The target is the phosphopantetheine binding protein from Breoghania.

Target sequence: MTFIVDNWVSADLFFKDQAPENARLEDTAITTQETVIRVLEDVVGTKNLNADSRFLDIGGNSLNLVEVLKQLRAKTGAAPSPRIFFDKQASSVAAISAAIDAQLHTSELAETAG

Starting binder sequence: MKEIDRKFDKLLDYIKGLEDDKDFRFMIRLTMDYLKNLGKEVAGDKKLRREYMRIARRVHRRIAEIIREHNN

All structures here are modeled, and every effect on binding is a prediction drawn from them, not a measurement.

The first design applies Y14K + L48F to the starting binder, in which Y14 rests against target V66, L69 and P82, while L48 has no regular contact. Predicted affinity falls sharply, and the starting binder remains the current lead. The complex cannot be placed reliably. Lysine probably covers this nonpolar patch poorly compared with an aromatic ring, although L48F may contribute.

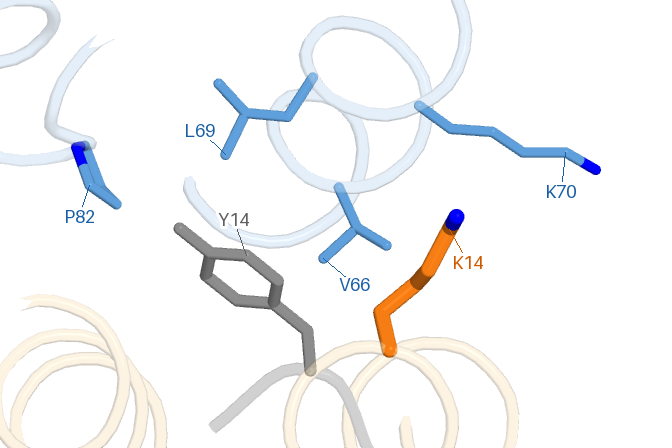
Y14K beside target V66, L69, K70 and P82, with the old side chain gray, the new one orange and target residues blue. Each close-up shows one of several predicted models, with close polar atoms joined by dashes; a bond that most other predictions lack is treated as absent in the text.

In M27Q + L48V, the interface substitution removes a methionine lying against target L65 and P82. The pair is predicted to be very damaging and is dropped. No dependable pose emerges. A polar amide plausibly suits these hydrophobic neighbors badly, but the effect of L48V cannot be separated.

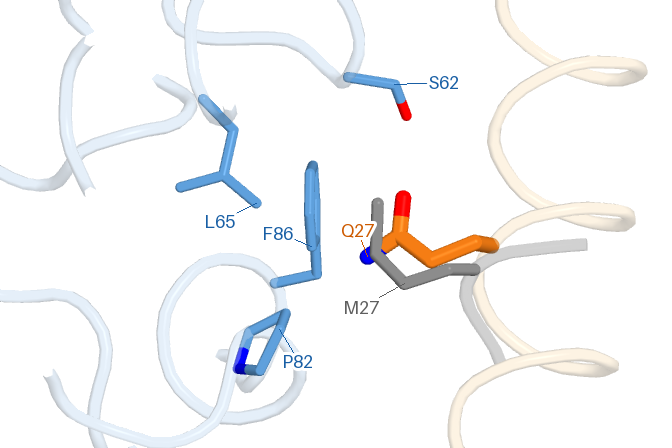
M27Q with target S62, L65, P82 and F86.

D23Y + D45N replaces two binder aspartates. D45 lies in a loop without lasting target contact, whereas D23 hydrogen-bonds to target S81, touches P82 and forms a salt bridge with R83. Predicted binding is greatly reduced, so neither is kept. The pose is uncertain, but tyrosine lacks the charge to pair with R83, making D23Y the likelier cause.

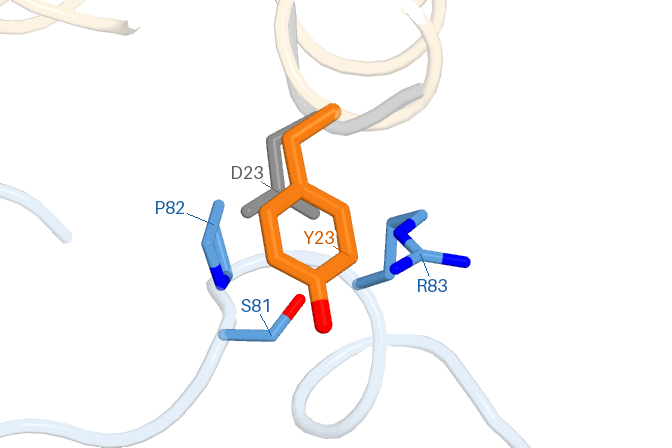
D23Y, overlaid on the earlier pose, near target S81, P82 and R83.

F26H + L38P alters the binder's second helix, where F26 contacts target R83 and F86, and L38 has no consistent partner. Predicted affinity is much lower, and the current lead stands. No reliable arrangement is found. Histidine offers less hydrophobic surface and proline can disrupt a helix, so either could be responsible.

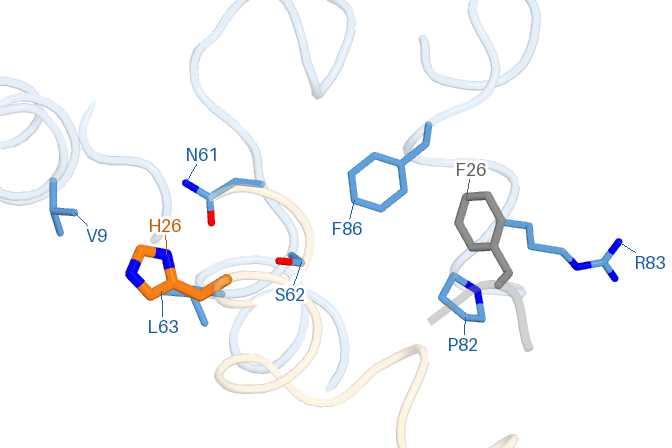
F26H, overlaid on the earlier pose, with target residues including P82, R83 and F86.

D33E lengthens an acidic binder side chain that does not regularly reach the target. It is predicted to be harmless but brings no clear gain, and is not adopted. The pose shifts, yet E33 also finds no stable partner, which may explain the indifference.

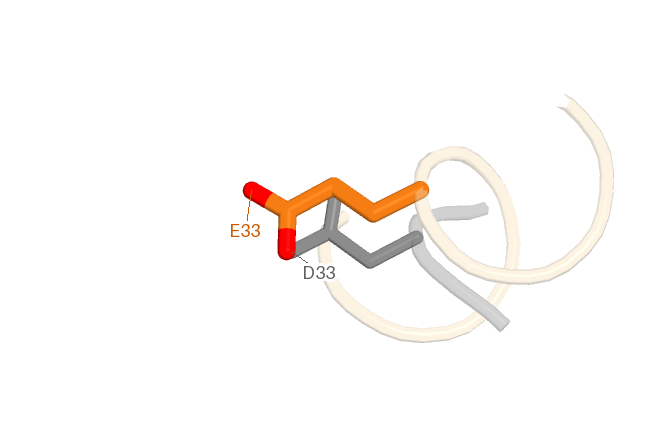
D33E, with no target residue close enough to draw.

E3K + M27E combines a charge reversal outside the binder's contact surface with replacement of the methionine on target L65 and P82. The combination is predicted to be very harmful and is discarded. The model yields no trustworthy pose. Burying a carboxylate against nonpolar residues is probably costly, though E3K is not tested alone.

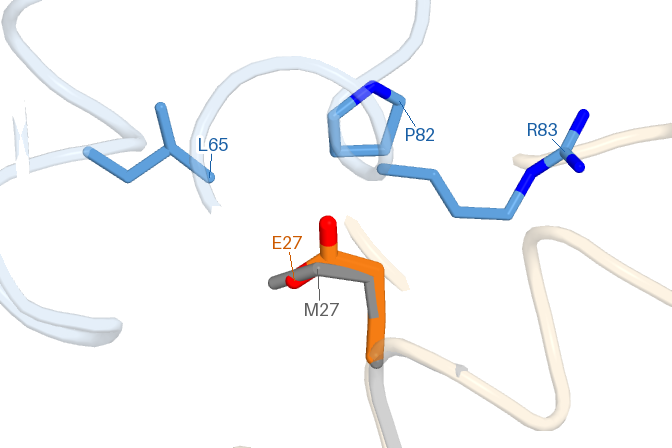
M27E, overlaid on the earlier pose, near target L65, P82 and R83.

D23L + L38F exchanges the binder aspartate that engages target S81, P82 and R83, together with a leucine outside the interface. Predicted affinity falls, and the starting binder is retained. The pose is again unresolved. Leucine's side chain can form neither a hydrogen bond nor a salt bridge, a plausible explanation, with the role of L38F unknown.

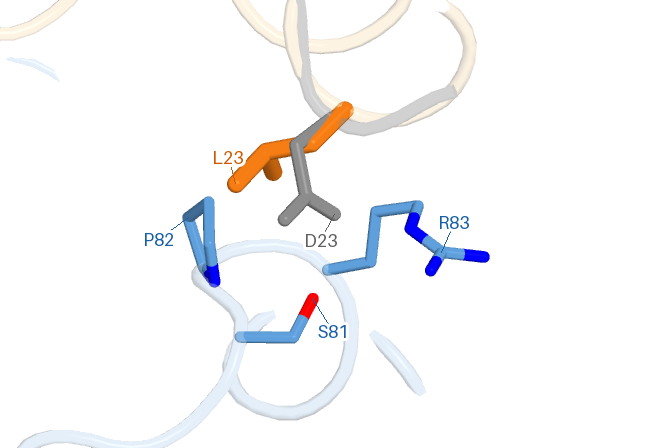
D23L, overlaid on the earlier pose, beside target S81, P82 and R83.

In K10R + Y34Q, the outgoing lysine only grazes target V66, and the tyrosine leans on target L63. Predicted binding is improved, and this design becomes the current lead. Binder R10 still just brushes V66, while Q34 keeps the L63 contact and adds a hydrogen bond to target S62. An amide may suit this partly polar site, but the credit cannot be divided between the substitutions.

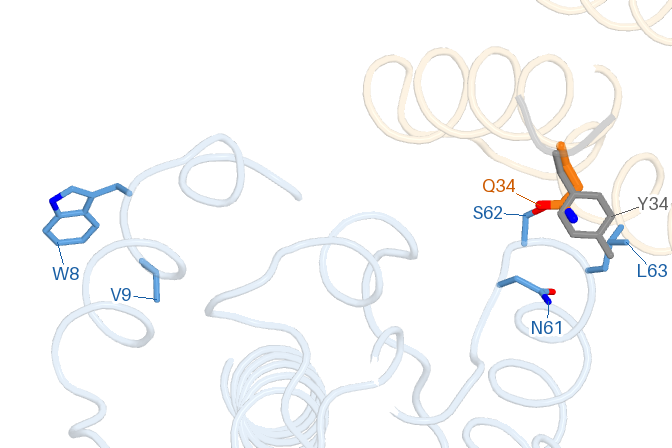
Y34Q with target W8, V9, N61, S62 and L63.

D23P, made alone, removes the binder carboxylate facing target S81 and R83, beside P82. Predicted affinity drops steeply, and the substitution is rejected. No credible pose remains. The result isolates position 23 and suggests that its polar contacts matter, although proline may also strain the backbone.

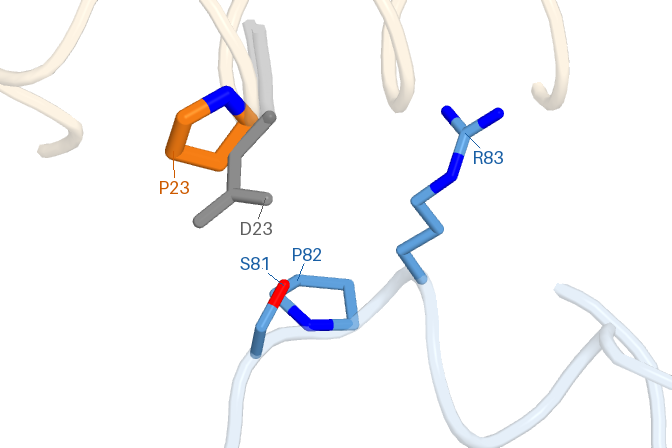
D23P next to target S81, P82 and R83.

I28V + A64P changes residues in the binder's second and third helices, neither in sustained contact with the target. The pair is predicted to be advantageous and is carried into the current lead. V28 and P64 also stay out of the interface, so contacts do not explain the gain.

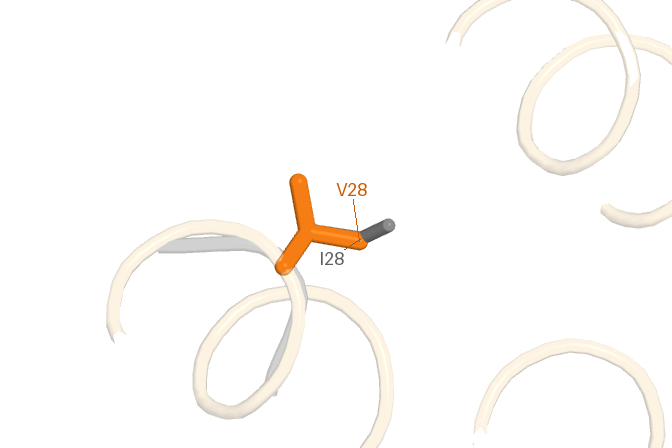
I28V, with no target residue near enough to show.

D33E + I67L makes conservative changes at two binder positions lacking persistent target contacts. Predicted binding is essentially unchanged, and the current lead is kept. Neither new side chain engages the target, consistent with the result for D33E alone.

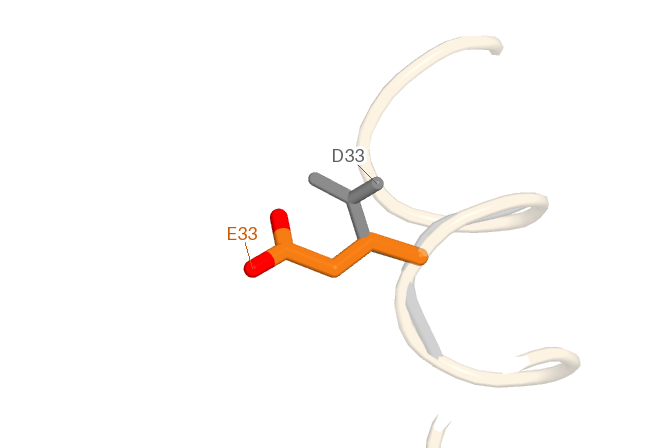
D33E, with the old binder overlaid on the new pose and no target residue in drawing range.

D23Y + Q34M replaces the binder's links to two target regions: D23 to S81, P82 and R83, and Q34 to S62 and L63. Predicted affinity is far lower, and both are set aside. The binder cannot be positioned with confidence. Losing the salt bridge probably matters, as in the other position 23 variants, and methionine may add to the cost by forfeiting the S62 hydrogen bond.

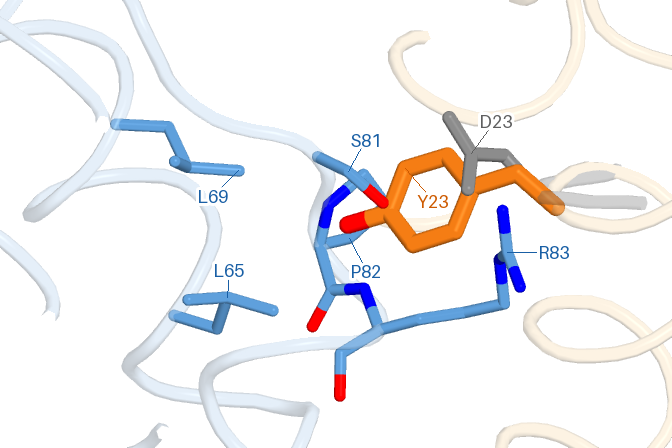
D23Y, overlaid on the earlier pose, with target L65, L69, S81, P82 and R83.

F8N + D23E removes a binder ring that contacts target L63 and lengthens the acid paired with target R83. This is predicted to be highly damaging and is not retained. In a shifted pose, N8 only skims target W8 and L63, while E23 keeps S81 and P82 but lacks the salt bridge. Binder K22, L30 and Q34 lose contacts with target R83, S62 and L63, respectively, and binder L11, L38 and I55 gain them with target L63, I4 and W8. Charge alone may be insufficient at position 23, though F8N could itself drive the rearrangement.

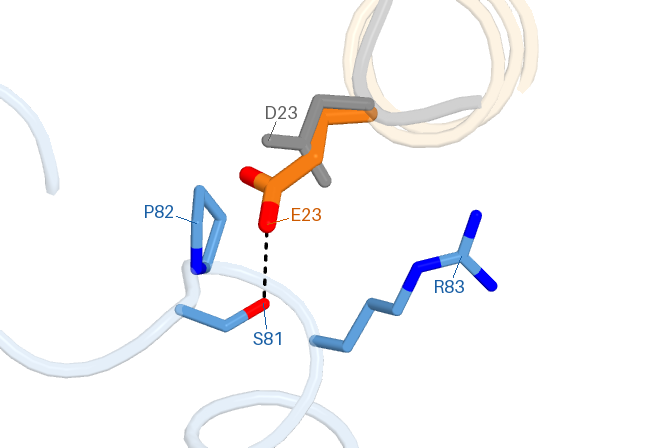
D23E near target S81, P82 and R83, with the old binder overlaid on the new pose.

K7G + M27K substitutes the binder lysine lying along target L63 and the methionine against target L65 and P82. Predicted binding is severely reduced, leaving the current lead in place. No convincing pose is obtained. Glycine removes a side chain and may loosen the helix, while lysine, like glutamine and glutamate, probably brings unwelcome polarity to position 27.

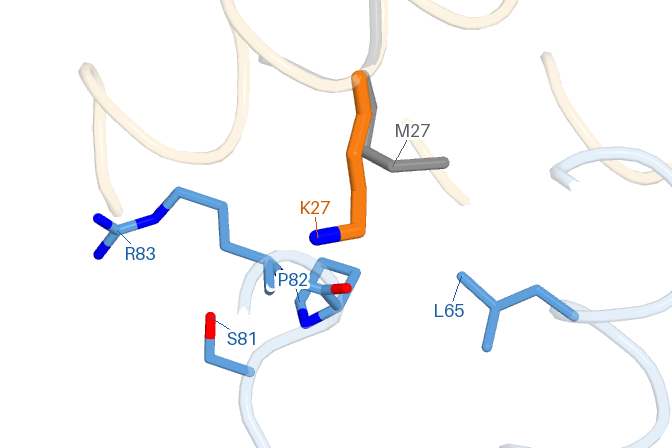
M27K, overlaid on the earlier pose, with target L65, S81, P82 and R83.

F8A alone trims the binder phenylalanine on target L63 to a methyl group. Predicted affinity is lower, so F8 stays. A8 scarcely reaches L63, and the pose moves: binder K7 and Q34 leave L63, and L30 leaves target S62. Binder L11 gains contact with L63 and Q34 hydrogen-bonds to the S62 backbone, apparently without compensating. The ring's bulk probably helps seat the binder.

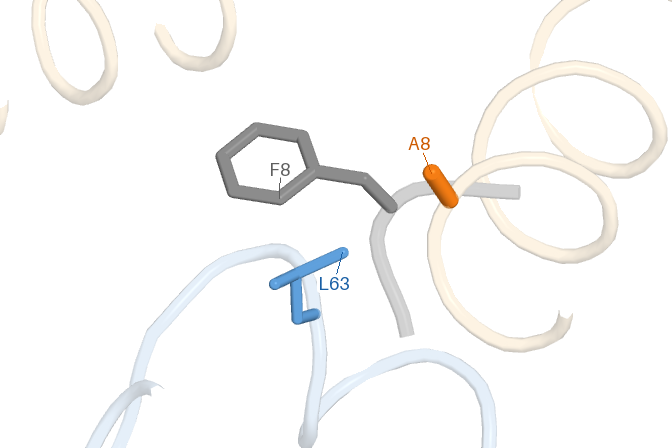
F8A beside target L63, with the old binder overlaid on the new pose.

L30M replaces a binder leucine touching target S62 and F86. Predicted affinity rises, and the design becomes the current lead. M30 keeps only the F86 contact. Its flexible, sulfur-containing chain may fit the aromatic ring better, although the contacts alone do not establish this.

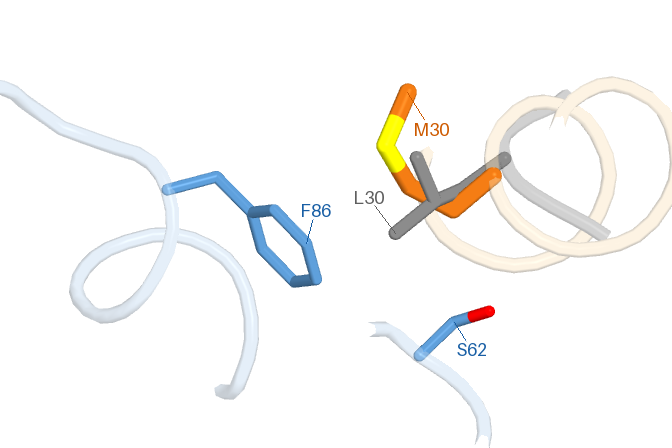
L30M with target S62 and F86.

The best design overall therefore carries K10R + I28V + L30M + Y34Q + A64P. Its predicted affinity is much higher than that of the starting binder, and its interface is modeled with confidence. In this model, binder R10 forms a salt bridge with target E67, and Q34 rests against target N61 and L63 without the earlier S62 hydrogen bond.

Final binder sequence: MKEIDRKFDRLLDYIKGLEDDKDFRFMVRMTMDQLKNLGKEVAGDKKLRREYMRIARRVHRRIPEIIREHNN

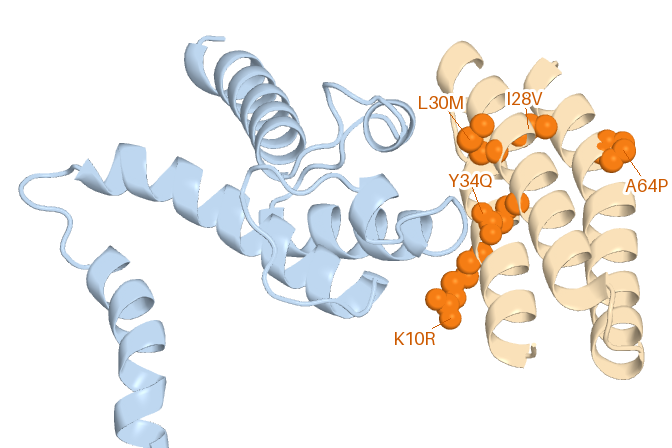
The whole final complex, with the target pale blue, the binder pale orange and side chains that differ from the start as orange spheres.

The predictions favor a binder that covers the target's hydrophobic surface and anchors beside it with a short acid. At binder position 23, aspartate engages target S81, P82 and R83, and every design replacing it has lower predicted affinity. The nonpolar cover comes from binder F8 on L63, L11 on S62 and V66, Y14 on V66, L69 and P82, M27 on L65 and P82, and F26 and M30 on F86. Binder K7 and K22 lie against target L63 and R83. Methionine is preferred to leucine at position 30, and arginine at 10 with glutamine at 34 is favored as a pair. The models argue against shrinking F8, replacing D23, or putting more polar or charged side chains at 14, 26 and 27, although the evidence for those three positions comes only from paired substitutions.